The target is a MarR family transcriptional regulator from a Paracoccaceae bacterium.

Target sequence: MTEYNLSNFLPYQVSALAGKLSRELEKRYNLDHHLTVPEWRVLFHLSQSGIIKMNKLLIKVDLHKSRVSRACKRLENSGLINRENNPADKRETFLSLTGEGKKLMSELKPIAVQYNEKLIQLLGSEGPAFTKGLKVLLESEEP

Starting nanobody, numbered sequentially along its chain: EVQLVESGGGLVQAGGSLRLSCVASGIILEDHTIAWYRQPPGNERDWVATILESLTSYADSVKGRFTVSRDNAKNTLYLQMNSLEPEDTATYYCWDYDDDIWGQGTLVTVSS

All structures and binding outcomes here are computed predictions, and none has been checked by experiment.

What does Tyr97→Phe do in the binder's CDR3, where the tyrosine hydrogen-bonds to target His45, packs against His45, Ser49, Ile52 and Lys60, and makes a backbone hydrogen bond to Lys60? Predicted binding is reduced, and no reliable pose emerges. The ring may be a poor fit here without its hydroxyl. The starting sequence remains the working design.

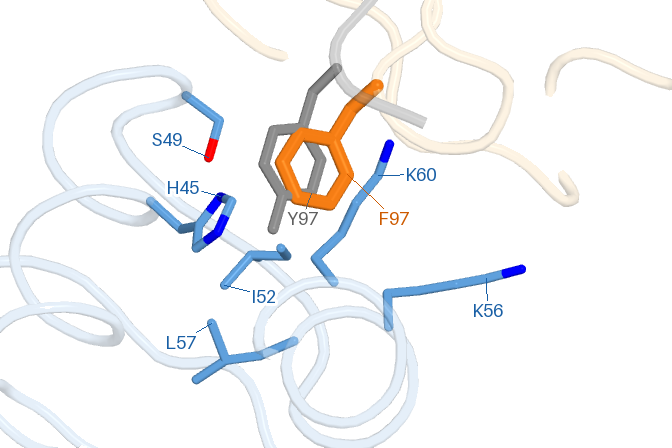
Tyr97→Phe near target His45, Ser49 and Lys60, with the old side chain gray, the new one orange and target residues blue. Only one of the repeated predictions is pictured each time, with dashes for its possible hydrogen bonds; the text goes by what most predictions agree on, which may be fewer bonds.

In CDR1, binder Thr33 only grazes target Ser49, Ile51 and Ile52. How does Thr33→Gln fare? It underperforms in silico and is dropped. The model cannot place this variant with confidence, perhaps because the gap is too shallow for glutamine.

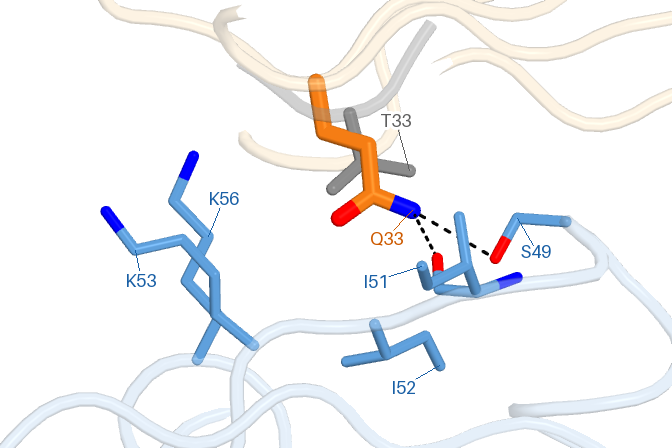
Thr33→Gln beside target Ser49, Ile51 and Ile52.

Binder Leu52, in CDR2, rests against the target's Ile51–Lys53 loop and the strand residue Phe94. What follows from Leu52→Trp? The replacement is predicted to be severely damaging and is discarded. There is no dependable pose, and the likely problem is an indole too large for the space leucine fills.

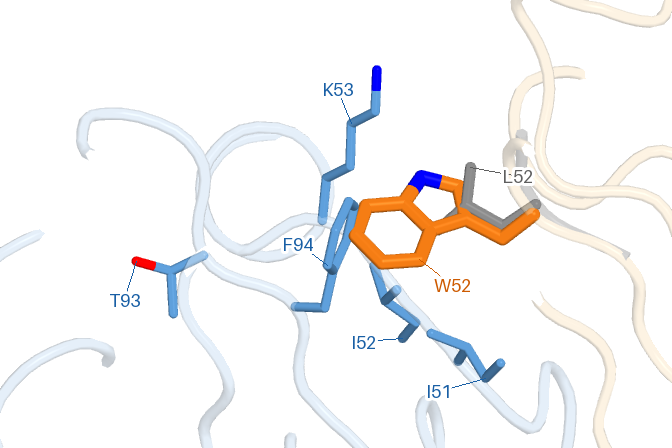
Leu52→Trp laid onto the earlier pose, with target Ile51, Lys53 and Phe94.

What about Leu52→Phe/Leu55→Gly, which changes two CDR2 leucines that both touch target Ile51 and Phe94? The pair is computed to be strongly unfavorable, so both leucines stay. No convincing complex forms. Crowding at 52 or lost packing at 55 could be responsible, and this round cannot separate them.

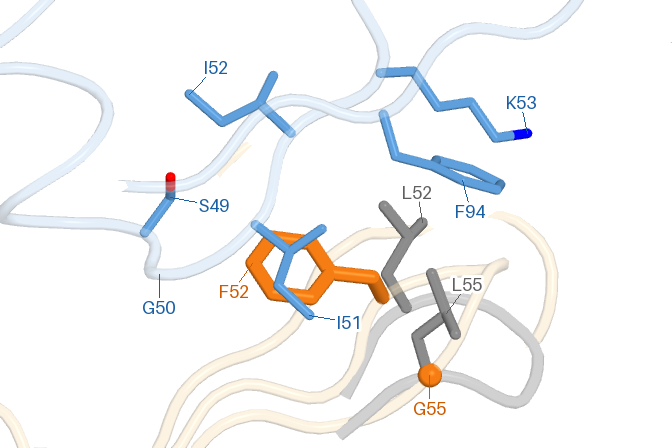
Leu52→Phe/Leu55→Gly laid onto the earlier pose, near target Ile51 and Phe94.

How does the binder respond to Leu52→Val/Tyr97→Leu, altering both the leucine by target Phe94 and the tyrosine bonded to target His45? Predicted binding is essentially unchanged, and the pair is not kept. Val52 still packs on target Ile51, Lys53 and Phe94, while Leu97 holds only Lys60. Binder Trp47 gains a hydrogen bond to the backbone of target Ser49, and binder Asp98 loses its backbone bond to Lys60. The His45 bond appears dispensable in this combination.

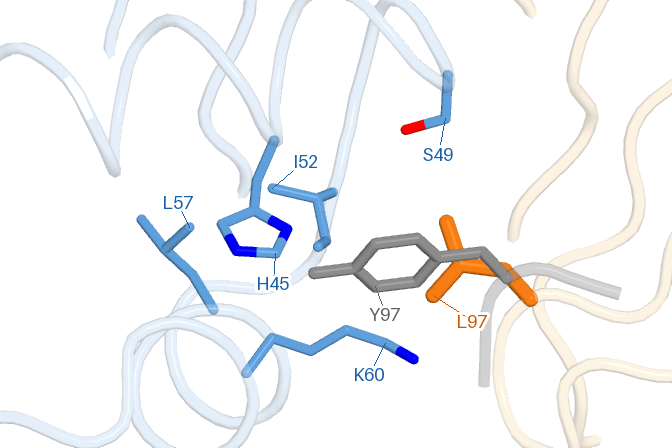
Tyr97→Leu among target His45, Ser49 and Lys60.

And Tyr97→Met alone, putting a flexible chain where the ring lies between target His45 and Lys60? This variant is far less likely to bind, by the model, and is set aside. Its pose is uncertain. Since leucine was accommodated in the previous pair, side-chain shape may matter more than hydrophobicity.

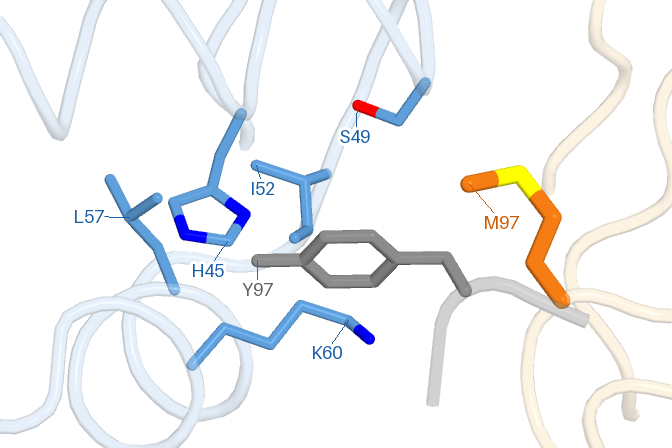
Tyr97→Met near target His45, Ile52 and Lys60.

What comes of Thr33→Ser, which removes a methyl group from the residue grazing target Ser49, Ile51 and Ile52? It outperforms by a wide margin in silico and becomes the working design. Ser33 hydrogen-bonds to target Ser49 and to the backbone of Ile51. Shedding the methyl probably lets the hydroxyl settle close to the loop.

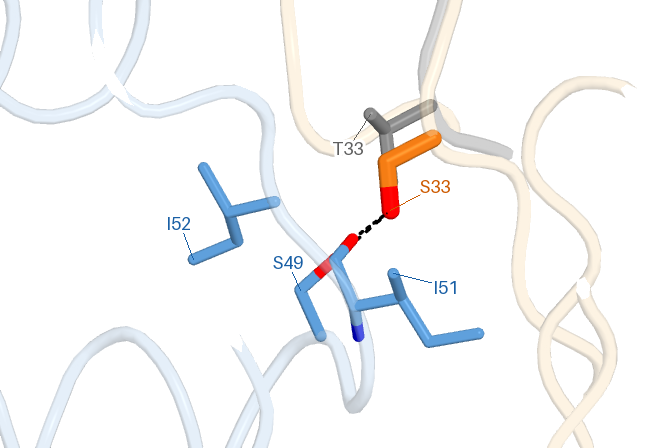
Thr33→Ser beside target Ser49, Ile51 and Ile52.

Binder Ser57 in CDR2 touches target Ile51, and binder Trp95 in CDR3 lies against target Gln48 and Ser49. Where does Ser57→Asp/Trp95→Ser lead? Predicted binding is improved, and both replacements are carried forward. Asp57 keeps the packing, hydrogen-bonds to the Ile51 backbone and forms a salt bridge with target Lys102. Ser95 makes no lasting contact, but binder Trp47 now packs on Gln48 and Ser49 and bonds to the Ser49 backbone. Some contacts lapse, including the salt bridge from binder Glu53 to target Lys53. The aspartate is a plausible source of the gain, though neither replacement is tested alone.

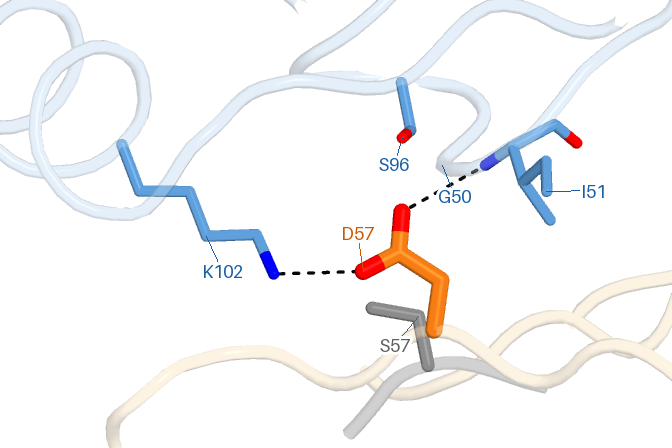
Ser57→Asp with target Gly50, Ile51 and Lys102.

What is the effect of Leu52→Gln, placing an amide against target Ile51, Ile52, Lys53 and Phe94? It is computed to be unfavorable, and leucine stays. Gln52 reaches only Ile51 and Phe94, and a salt bridge gained between binder Asp98 and target Lys56 does not compensate. This largely nonpolar patch seems to prefer a compact hydrocarbon.

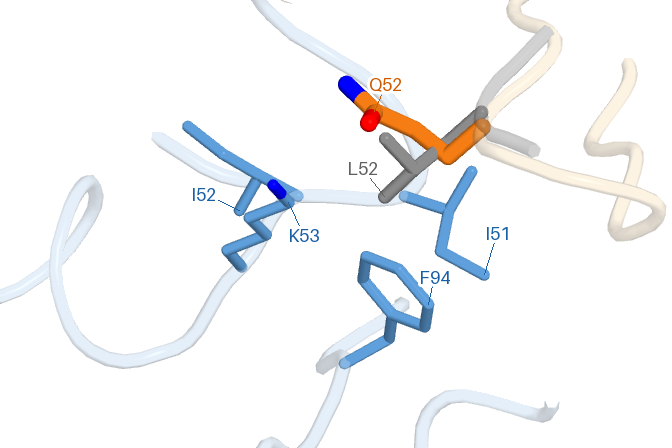
Leu52→Gln against target Ile51, Ile52, Lys53 and Phe94.

Binder Ser33 now bonds to the backbone of target Ile51, while Asp99 in CDR3 has no persistent contact. How does Ser33→Gly/Asp99→Glu compare? The pair is predicted to be tolerated, without displacing the working design. Neither new residue holds the target steadily, though binder Asp98 gains a salt bridge to target Lys56. Small size at 33 may count for more than the hydrogen bond.

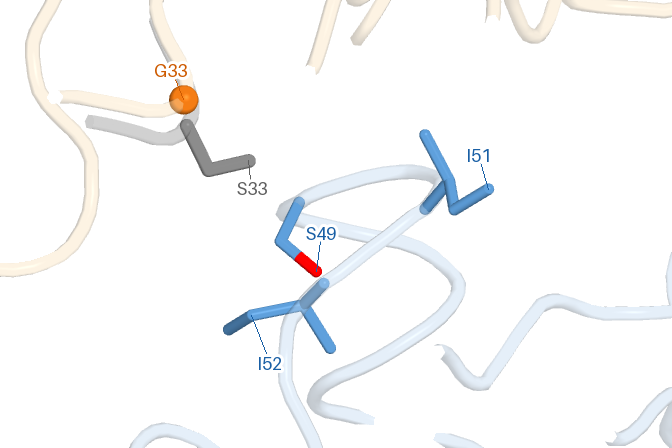
Ser33→Gly beside target Ser49, Ile51 and Ile52.

What happens with Thr50→Tyr in CDR2, where the threonine bonds to the backbone of target Ser49 and packs on Ile51? Predicted binding is sharply reduced, so threonine is retained. The model finds no trustworthy pose. A residue this close to the target's main chain probably has no room for a ring.

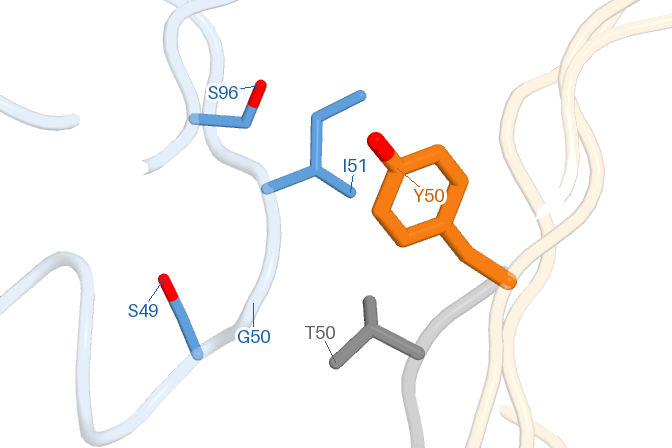
Thr50→Tyr near target Ser49, Gly50 and Ile51.

Binder Glu53 touches target Asn86 and Phe94 near the like-charged Glu92, and binder Leu55 covers Ile51 and Phe94. What does Glu53→Lys/Leu55→Arg bring? The pair performs about equally in silico and is not adopted. Arg55 preserves the packing and adds a salt bridge to target Glu84. The binder's new lysine still touches Phe94 but sits near the target's own Lys53, apparently trading one repulsion for another.

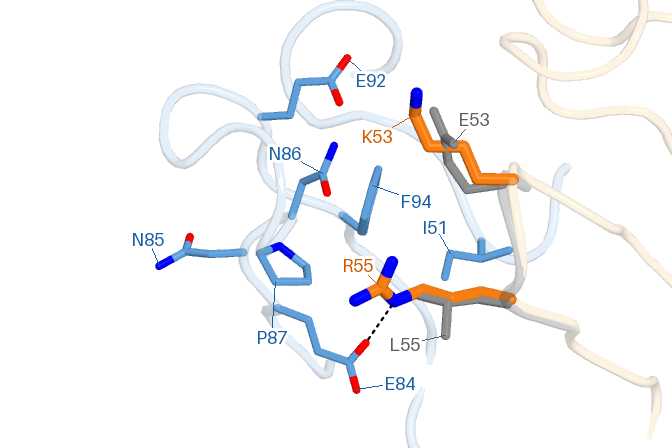
Glu53→Lys/Leu55→Arg near target Ile51, Glu84, Glu92 and Phe94.

Does Asp98→Glu matter in CDR3, where the aspartate packs on target Lys56 and makes a backbone bond to Lys60? Predicted binding barely moves, and aspartate stays. Glu98 keeps the Lys56 contact without the Lys60 bond, and binder Glu53 loses touch with target Asn86. Flexible lysines can presumably accommodate either acid.

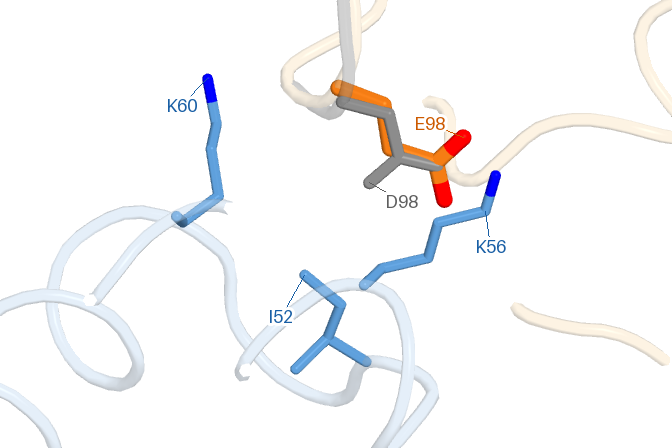
Asp98→Glu beside target Lys56 and Lys60.

How does Ser33→Ile/Tyr58→Asp turn out, given that the serine bonds to the backbone of target Ile51 and the CDR2 tyrosine bonds through its own backbone to target Lys102? The pair is predicted to be highly damaging and is rejected. No credible pose is found. Bulk at 33 would fit the earlier pattern, but Asp58 may share the blame.

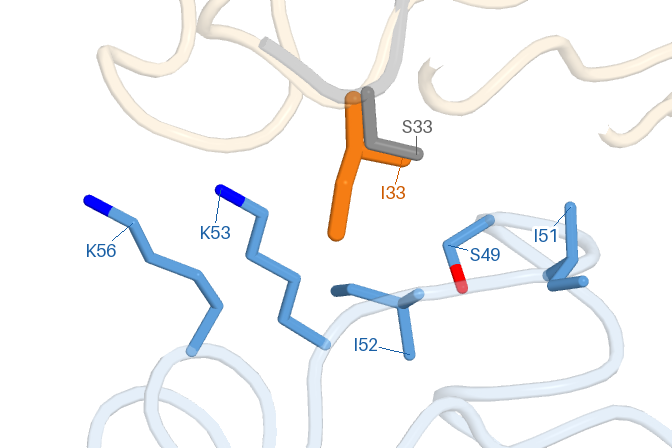
Ser33→Ile laid onto the earlier pose, near target Ser49, Ile51 and Ile52.

Binder Tyr97 still bonds to target His45 and Lys60, and packs against Gln48, Ser49, Ile52 and Lys60. What does Tyr97→Val do? It is predicted to be advantageous and joins the working design. Val97 keeps only the Ser49 packing and the backbone bond to Lys60. Elsewhere, binder Asp31 gains a backbone bond to target Lys53, and binder Thr50 packs on target Gly50. A short branched residue may let the binder seat more closely, although phenylalanine and methionine were tried in an earlier design and are not directly comparable.

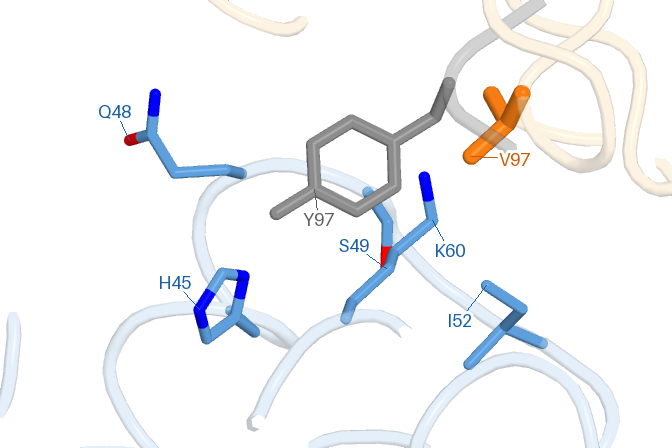
Tyr97→Val among target His45, Gln48, Ser49 and Lys60.

What of Leu55→Ile, which shifts a branch on the side chain covering target Ile51 and Phe94? It is computed to be roughly neutral, and leucine remains. Ile55 keeps both contacts and also touches target Glu84. As with arginine, covering this surface seems to matter more than the exact shape.

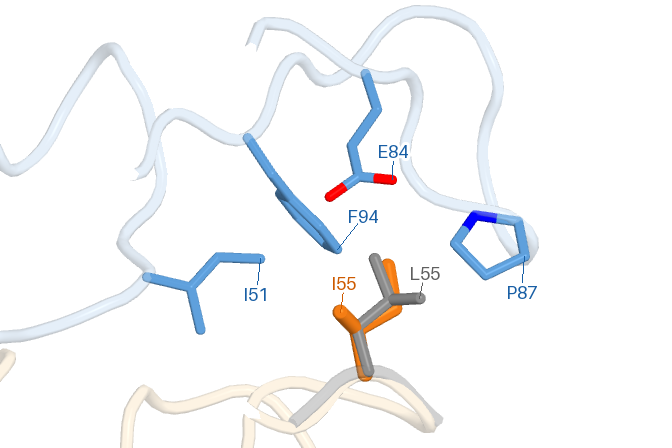
Leu55→Ile with target Ile51, Glu84 and Phe94.

Binder Ser33 bonds to the backbone of target Ile51 and now packs on Ile52. What results from Ser33→Glu? The variant underperforms badly in silico and is discarded. Glu33 merely brushes target Ile52, Lys53 and Lys56. Binder Asp98 gains salt bridges to Lys56 and Lys60, but binder Asp31, Trp47 and Thr50 lose contacts with target Lys53, Lys102 and Gly50, respectively. The long, charged side chain probably pushes the binder off the loop.

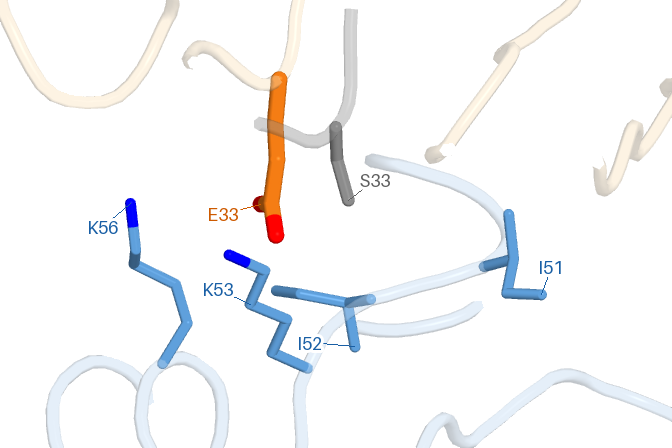
Ser33→Glu near target Ile51, Ile52, Lys53 and Lys56.

The best design overall carries Thr33→Ser/Ser57→Asp/Trp95→Ser/Tyr97→Val. It has a confidently modelled interface and is far more likely to bind, by the model, than the starting nanobody.

Its sequence is: EVQLVESGGGLVQAGGSLRLSCVASGIILEDHSIAWYRQPPGNERDWVATILESLTDYADSVKGRFTVSRDNAKNTLYLQMNSLEPEDTATYYCSDVDDDIWGQGTLVTVSS

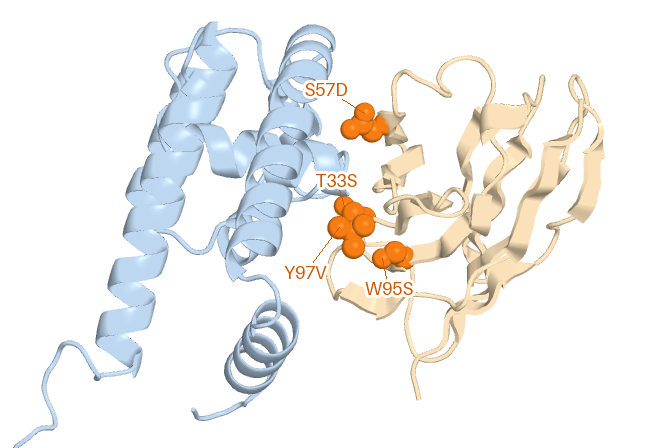
The final complex, with the target pale blue, the binder pale orange and side chains that differ from the start as orange spheres.

For this target, the predictions favor a close fit along the stretch from Gln48 to Lys53, with hydrogen bonds to its backbone from binder Ser33, Tyr37, Trp47, Thr50 and Asp57. Binder position 33 does best very small, and threonine suits 50. The patch formed by target Ile51 and Phe94 favors a compact aliphatic residue at binder 52, with more latitude at 55. Aspartate at 57, introduced alongside serine at 95, complements target Lys102. Valine does best at 97, and either acid serves at 98.

The predictions disfavor long side chains at 33, tyrosine at 50, large rings or glutamine at 52, and phenylalanine or methionine at 97. Added salt bridges do not reliably improve predicted binding, and they appear unable to make up for a poorer fit against the loop.